# Designing a minibinder for a Flavobacterium DUF4142 domain-containing protein

Target sequence: MKKILLFSLILLSYYSKAQQEPADDAPIFIIQMANARLMDKEEGRLAAGYGTTQEIRDYGNRMVKEQEMLYAELQKLAASKNITLPGVISEKKSKALQKLGELRGNKFDKKFLRMIKIDHKRDVKRFKKATEFDDKATKTFAEKYLPMIQNHLDDVKKIIG

Starting binder: DEEIDKLIQEFLDLLEKLEDLDDDDDDDDSPSDDDSPSSEEVKVIEEILRKMVRRLLRAMIRR

The two are predicted to dock like this:
């Protein structure tokens, strides 16, 4: 009797702990991708002004618009999970933006296109992993927006040539 | 407040390390190789990030 009751209390404790823990990778994905959207928006803002071709300036304006929308969707997802987004990017990313903003002409174009390509290759990997999450809300989010991230990558690759 | 801001900065710094290891400067396809040292380092960093997320979420609940 006493051993059975103690064993039941131990099982209830494990069950309660498991139900309180979030899916391991979903909060990491949400925070990381939200910060990536902030970075891509700011890179896009620079390209909208400094890109030497209309094609690059148009891509920059698209980044500003679409990354701002996607960030808002990530805020909704985060809120549904009681996650507060930092709203800031790392010091390393801030320095990279400053250095990009000091470039002009062809040097700007090449650096911008390379930075966006690297960022979006990473983002595609992260979104693909998130389509396999146990957390349904995050999985559904990733499935919905992976095509947009893939299109951003495909388009920057076309611009690079 | 200061503690939470510090935890956020530590989390973001670790994300930067993960991104540095994951970024591919080669314009070819990105190979997946779980045997490589960088693949093992990525897994270690991801585990640390999972633990930091739990600390961050617990700290935010106390708000």
């Amino acid at each position: 009797m006493k051993k059975i009751l103690l064993f039941s209390l131990i099982l209830l404790s494990y069950y309660s702990k498991a139900q309180q823990e979030p899916a391991d990778d979903a909060p990491i994905f949400i925070i990381q991708m939200a910060n990536a959207r902030l970075m891509d928006k700011e890179e896009g803002r620079l390209a909208a002004g400094y890109g030497t071709t209309q094609e690059i300036r148009d891509y920059g304006n698209r980044m500003v618009k679409e990354q701002e929308m996607l960030y808002a969707e990530l805020q909704k997802l985060a809120a549904s999970k009681n996650i507060t987004l930092p709203g800031v990017i790392s010091e390393k990313k801030s320095k990279a933006l400053q250095k990009l903003g000091e470039l002009r002409g062809n040097k700007f174009d090449k650096k911008f296109l390379r930075m966006i390509k690297i960022d979006h290759k990473r983002d595609v990997k992260r979104f693909k992993k998130a389509t396999e999450f146990d957390d349904k809300a995050t999985k559904t989010f990733a499935e919905k927006y992976l095509p947009m991230i893939q299109n951003h990558l495909d388009d920057v690759k076309k611009i690079i040539g | 407040d200061e503690e939470i801001d510090k935890l956020i900065q530590e989390f973001l710094d670790l994300l930067e390390k993960l991104e540095d290891l994951d970024d591919d400067d080669d314009d070819d396809d990105s190979p997946s190789d779980d045997d490589s040292p960088s693949s093992e380092e990525v897994k270690v960093i991801e585990e640390i990030l999972r633990k930091m997320v739990r600390r961050l979420l617990r700290a935010m609940i106390r708000r």

All structures and binding outcomes here are computed predictions, and none has been measured.

## The helices and their target partners

Trial 1 makes the swap L49N in helix 2 of the starting binder, where leucine rests against target I28. With this swap, engagement will likely be impaired. The model cannot place the variant reliably, and a polar amide may be a poor neighbour for isoleucine. The starting design remains the template, meaning the best design so far, on which each trial is built.

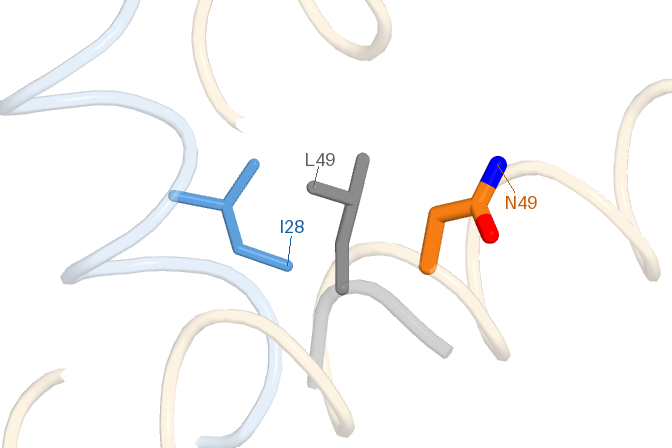
L49N overlaid on the template's pose near target I28, with the old side chain gray, the new one orange and target residues blue. Each close-up shows one of several predicted models, with close polar atoms joined by dashes; the discussion ignores those that don't recur across predictions.

Trial 2 combines I8V and R54Y. Binder I8, in helix 1, lies against target P86, while R54, in helix 2, forms salt bridges with target E21 and D24. Per the model, binding moves downward, and the pose becomes uncertain. Valine has less reach and tyrosine lacks the positive charge, so either swap could be responsible. Neither is kept.

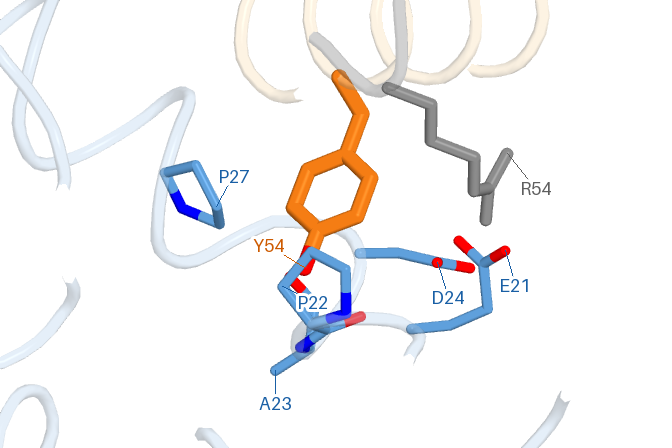
R54Y overlaid on the template's pose, with target E21, D24 and P27 among the residues drawn.

Trial 3 tests E19Y in helix 1. The binder's glutamate hydrogen-bonds to target Q32, pairs with the charges of K93 and R122, and also leans on R122. Predicted affinity falls, and the swap is dropped. No dependable pose emerges, but a bulky neutral ring probably cannot replace a carboxylate between basic side chains.

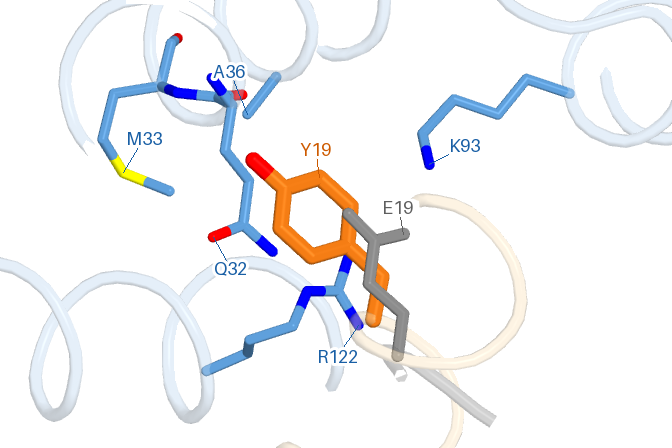
E19Y overlaid on the template's pose near target Q32, K93 and R122.

Trial 4 replaces the same glutamate, the partner of target Q32, K93 and R122, through E19M. Engagement will likely suffer, with the binder's position unresolved, so E19 stays. Methionine is flexible and close to glutamate in length, which suggests that the missing carboxylate matters more than bulk.

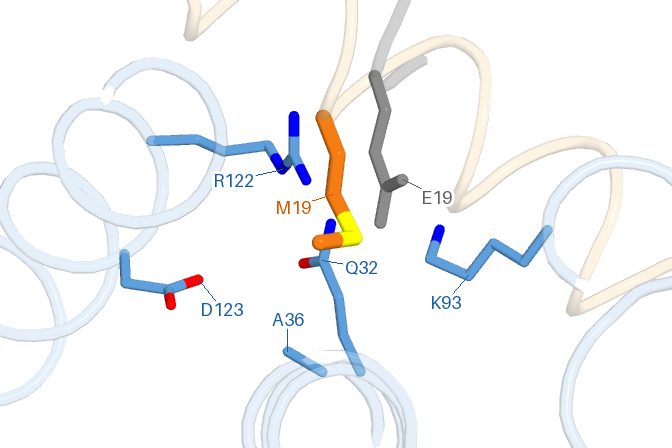
E19M overlaid on the template's pose near target Q32, K93 and R122.

Trial 5 pairs L18W with E19N. Binder L18 only grazes target Q32 and R126, next to the polar network around E19. Modelled binding moves downward without a trustworthy pose, and both swaps are discarded. Asparagine can hydrogen-bond but is shorter and uncharged, which fits the earlier results at position 19. The tryptophan's share cannot be separated.

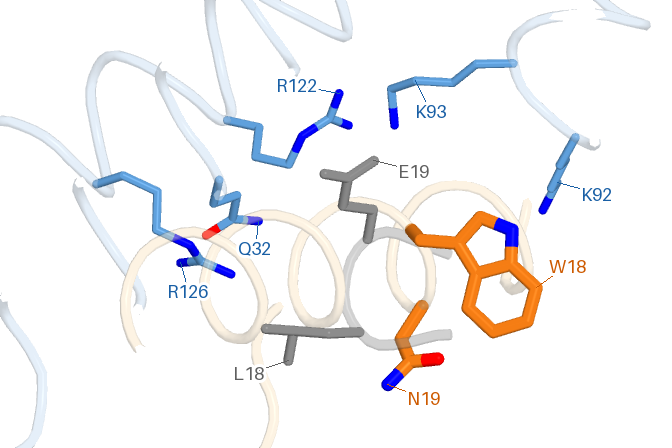
L18W and E19N overlaid on the template's pose near target Q32, K93, R122 and R126.

Trial 6 makes R50L in helix 2. The binder's arginine lies along target D24 and I28 and forms a salt bridge with target D25. Computed affinity falls, so R50 stays. The variant has no reliable placement. Leucine could suit I28, but it presumably offers little to the aspartates beside it.

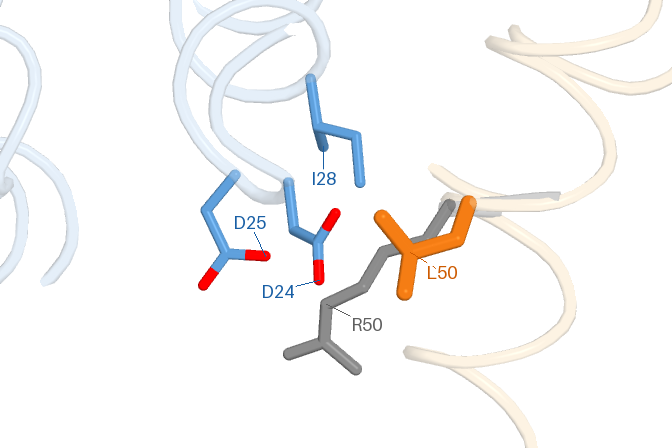
R50L overlaid on the template's pose near target D24, D25 and I28.

Trial 7 combines Q9M and R54E. Binder Q9, in helix 1, just brushes target V88, and R54 pairs with target E21 and D24. Engagement is expected to weaken, the pose is uncertain, and neither swap is kept. Putting an acid opposite acidic residues plausibly causes repulsion, though a contribution from Q9M cannot be excluded.

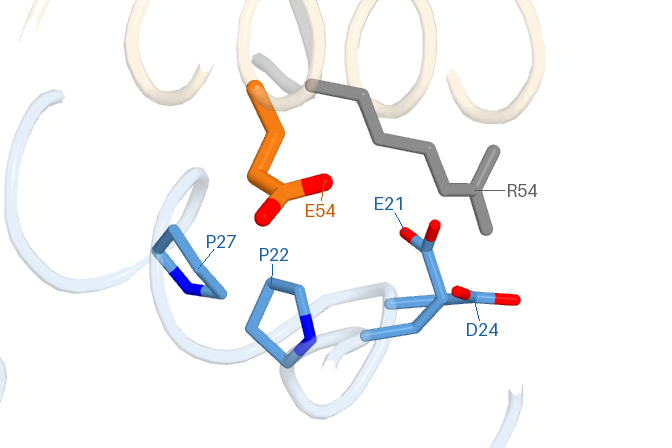
R54E overlaid on the template's pose near target E21, D24 and P27.

Trial 8 tests D20N in helix 1, where the binder's aspartate forms a salt bridge with target K92. Per the model, binding declines, and the template is unchanged. The variant cannot be positioned with confidence. Asparagine keeps nearly the same shape, so the lost charge is the likely cause.

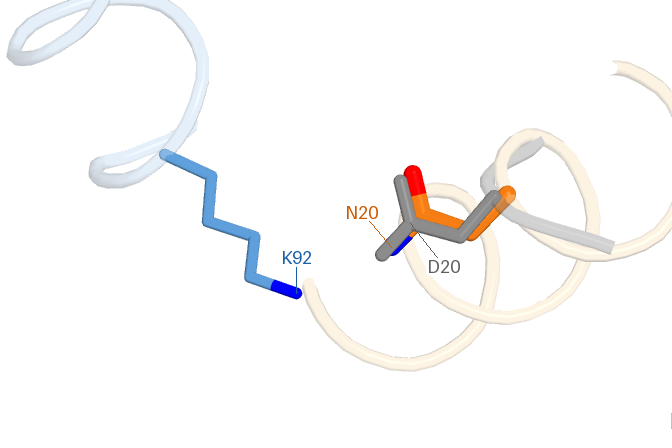
D20N shown with target K92.

Trial 9 makes Q9N alone, shortening the binder side chain that skims target V88. Predicted affinity drops, no convincing pose is found, and Q9 stays. So faint a contact does not explain the result, although asparagine's lower preference for helices might contribute.

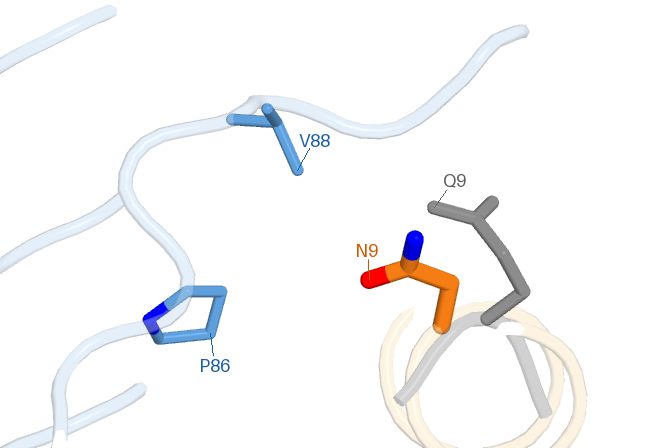
Q9N overlaid on the template's pose near target P86 and V88.

Trial 10 tests L49I at the binder leucine that meets target I28. Engagement will likely be impaired, again with an uncertain pose, and the swap is set aside. Isoleucine is also hydrophobic, so polarity alone cannot account for both results at position 49. Leucine's shape or its stronger helix preference may be what counts.

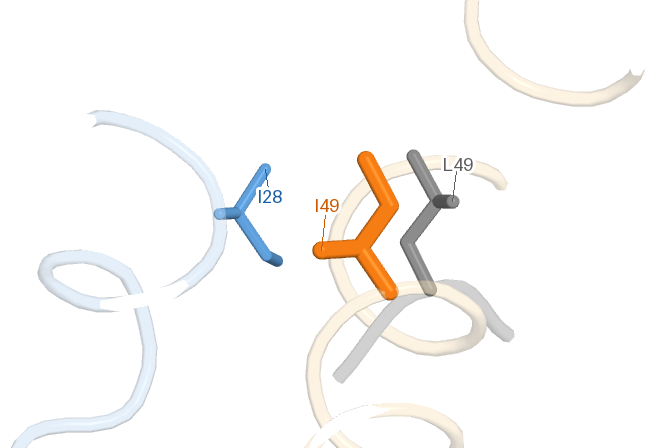
L49I overlaid on the template's pose near target I28.

## The acidic loop and the flanking helices

Trial 11 makes D27Y in the binder's aspartate-rich loop, at a residue that pairs with target K117. Modelled binding moves downward, so D27 stays. There is no reliable pose to inspect, but tyrosine removes negative charge facing a basic stretch of the target, which may explain the loss.

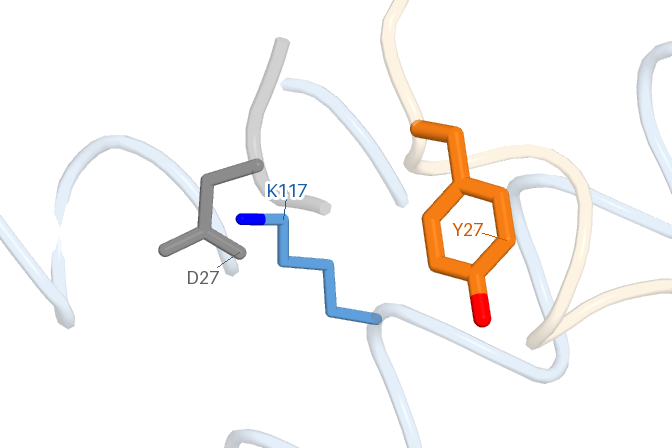
D27Y overlaid on the template's pose near target K117.

Trial 12 returns to helix 2 with R50M, replacing the binder arginine that contacts target D24, D25 and I28. Computed affinity falls, the placement is doubtful, and the swap is dropped. Methionine mimics arginine's long nonpolar stem better than leucine does, so the two results together point to a need for the charged tip.

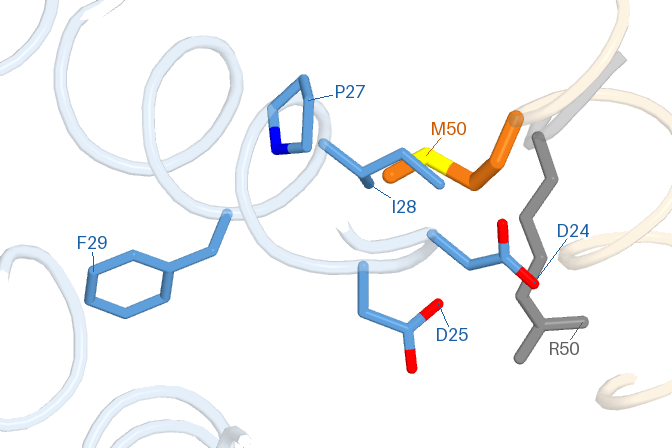
R50M overlaid on the template's pose near target D24, D25 and I28.

Trial 13 tests D25F in the binder's loop, where the aspartate forms a salt bridge with target R114. Engagement will likely be about preserved. The phenylalanine gives up that bridge and settles against target I118. Elsewhere, binder D24 gains packing against target K121, and binder R54 loses its bridge to target E21. New packing seems to offset the lost charge pairs, and with no clear gain the template stays as it is.

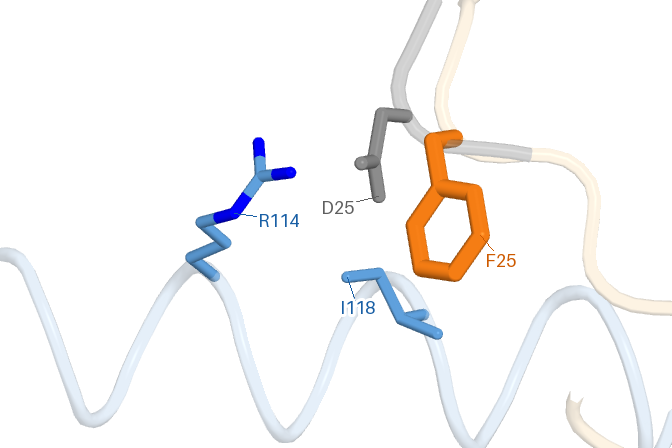
D25F shown with target R114 and I118.

## Helix contacts and the loop's edge

Trial 14 makes E16D in helix 1. The binder's glutamate hydrogen-bonds to target S90, forms a salt bridge with K93, and lies against S90, K92 and K93. Per the model, binding moves sharply upward, and this variant becomes the template.

The aspartate keeps the hydrogen bond, the salt bridge and the packing against K92, but no longer packs against S90 or K93. Binder L12 gains contact with target V88, while binder L49 loses target I28 and binder R54 loses its bridge to target E21. A shorter acid may let helix 1 sit more snugly against the target loop while holding the same polar partners, though the contacts alone do not explain so large a gain.

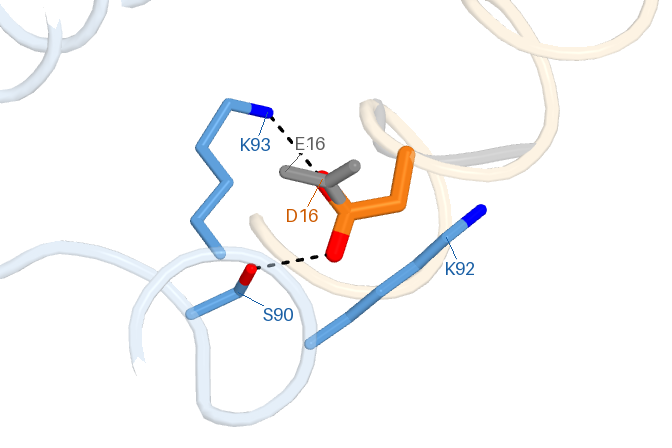
E16D shown with target S90, K92 and K93.

Trial 15 adds L18F and D23Q to the new template. Binder L18 is in faint contact with target R126, while D23, at the start of the loop, touches target I118 and pairs with R122. Predicted affinity falls, and neither swap is kept. F18 now lies against R126, and Q23 retains I118 but loses the salt bridge. Binder D27 also loses a bridge that it makes to target R114 in this template. The lost charge pairs may outweigh the added packing, but the swaps cannot be judged separately.

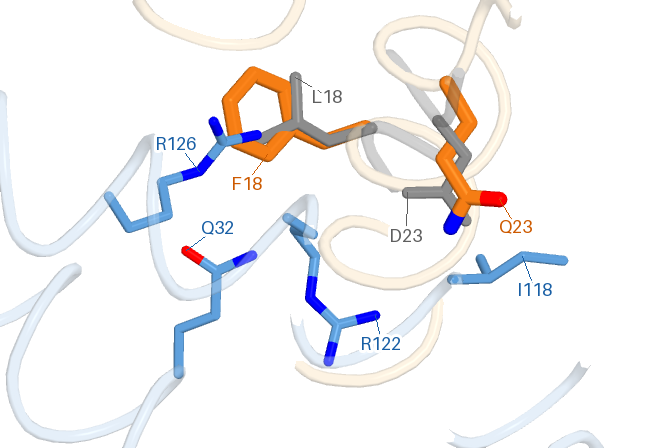
L18F and D23Q shown with target Q32, I118, R122 and R126.

Trial 16 combines L15W and E19L. Binder L15 rests on target Q32, and E19 engages Q32, K93 and R122. Engagement will likely be severely impaired, with no credible pose, and both swaps are discarded. Leucine removes the carboxylate, as every other swap at position 19 does, and tryptophan may also crowd Q32. Their individual effects are unknown.

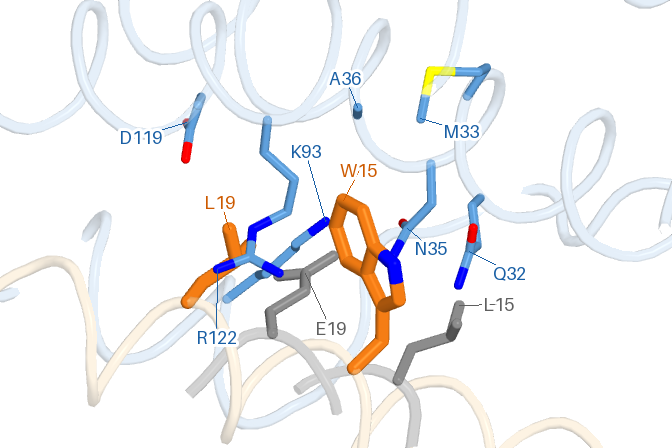
L15W and E19L overlaid on the template's pose near target Q32, N35, K93 and R122.

Trial 17 pairs D22E with L57I. Binder D22, at the end of helix 1, has a salt bridge with target R126 and a backbone hydrogen bond with K125. Binder L57, in helix 2, sits against target P27 and I83. Modelled binding moves upward, and both swaps are carried forward. E22 keeps the salt bridge but not the hydrogen bond, I57 keeps the same partners, and binder D27 loses its bridge to target R114. These contacts do not explain the gain. Glutamate's reach or helix preference could help, as could isoleucine's shape, but neither swap is tested alone.

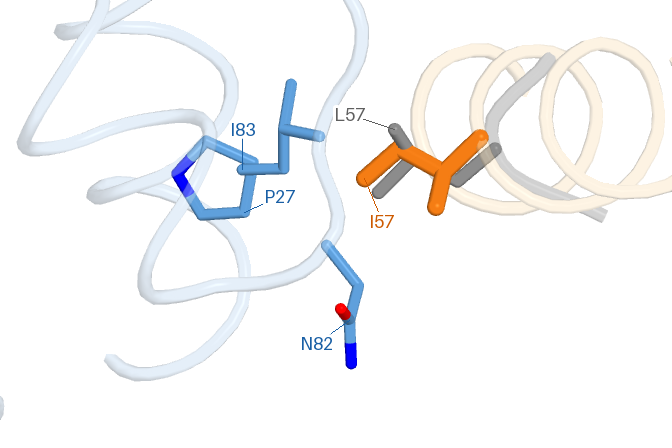
L57I shown with target P27, N82 and I83.

## The complete interface

The best design overall carries E16D, D22E and L57I. It is predicted to bind far better than the starting design, with a confidently modelled interface.

Final binder: DEEIDKLIQEFLDLLDKLEDLEDDDDDDDSPSDDDSPSSEEVKVIEEILRKMVRRLIRAMIRR

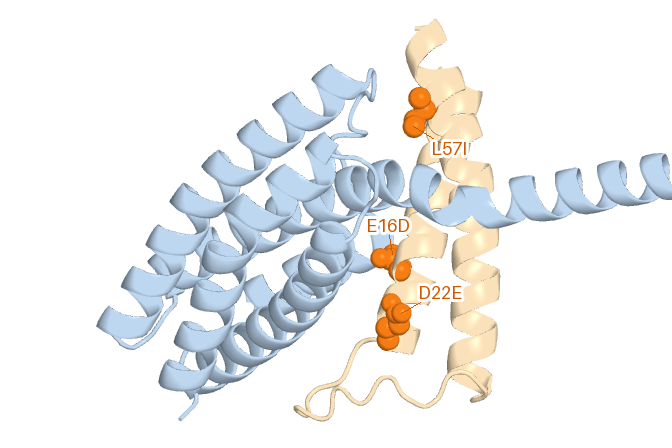
The final complex, with the target pale blue, the binder pale orange and the side chains that differ from the start as orange spheres.

## What this target wants

The predictions favor acidic binder residues facing the target's lysines and arginines. Position 16 does best with the short aspartate, which engages target S90, K92 and K93. E19 links target Q32, K93 and R122, D20 pairs with K92, and E22 pairs with R126. In the loop, binder D23 to D26 meet target R114, K117, I118, K121 and R122. Position 25 tolerates phenylalanine, whereas tyrosine at 27 is disfavored, even though D27 has no clear partner in the final model.

On helix 2, the predictions favor arginine at 50 and 54, facing target D25 and D24 respectively, although position 54 is only changed alongside other swaps. Binder E46 adds a salt bridge to target K129.

Nonpolar side chains supply the rest of the modelled interface. Binder I8 and L12 cover the target loop from P86 to S90, F11 and L15 meet target I31 and Q32, and V53, I57 and M60 cover target P27, I28, I83 and T84.

The predictions argue against removing the charge at binder positions 19, 20 or 50, and they favor keeping Q9 and L49 despite their sparse contacts. Every variant that adds an aromatic ring comes out no better than its template. The predicted gains come from small changes in length or branching that preserve charge and hydrophobic character, though Q9N and L49I show that even such mild swaps need checking at each position.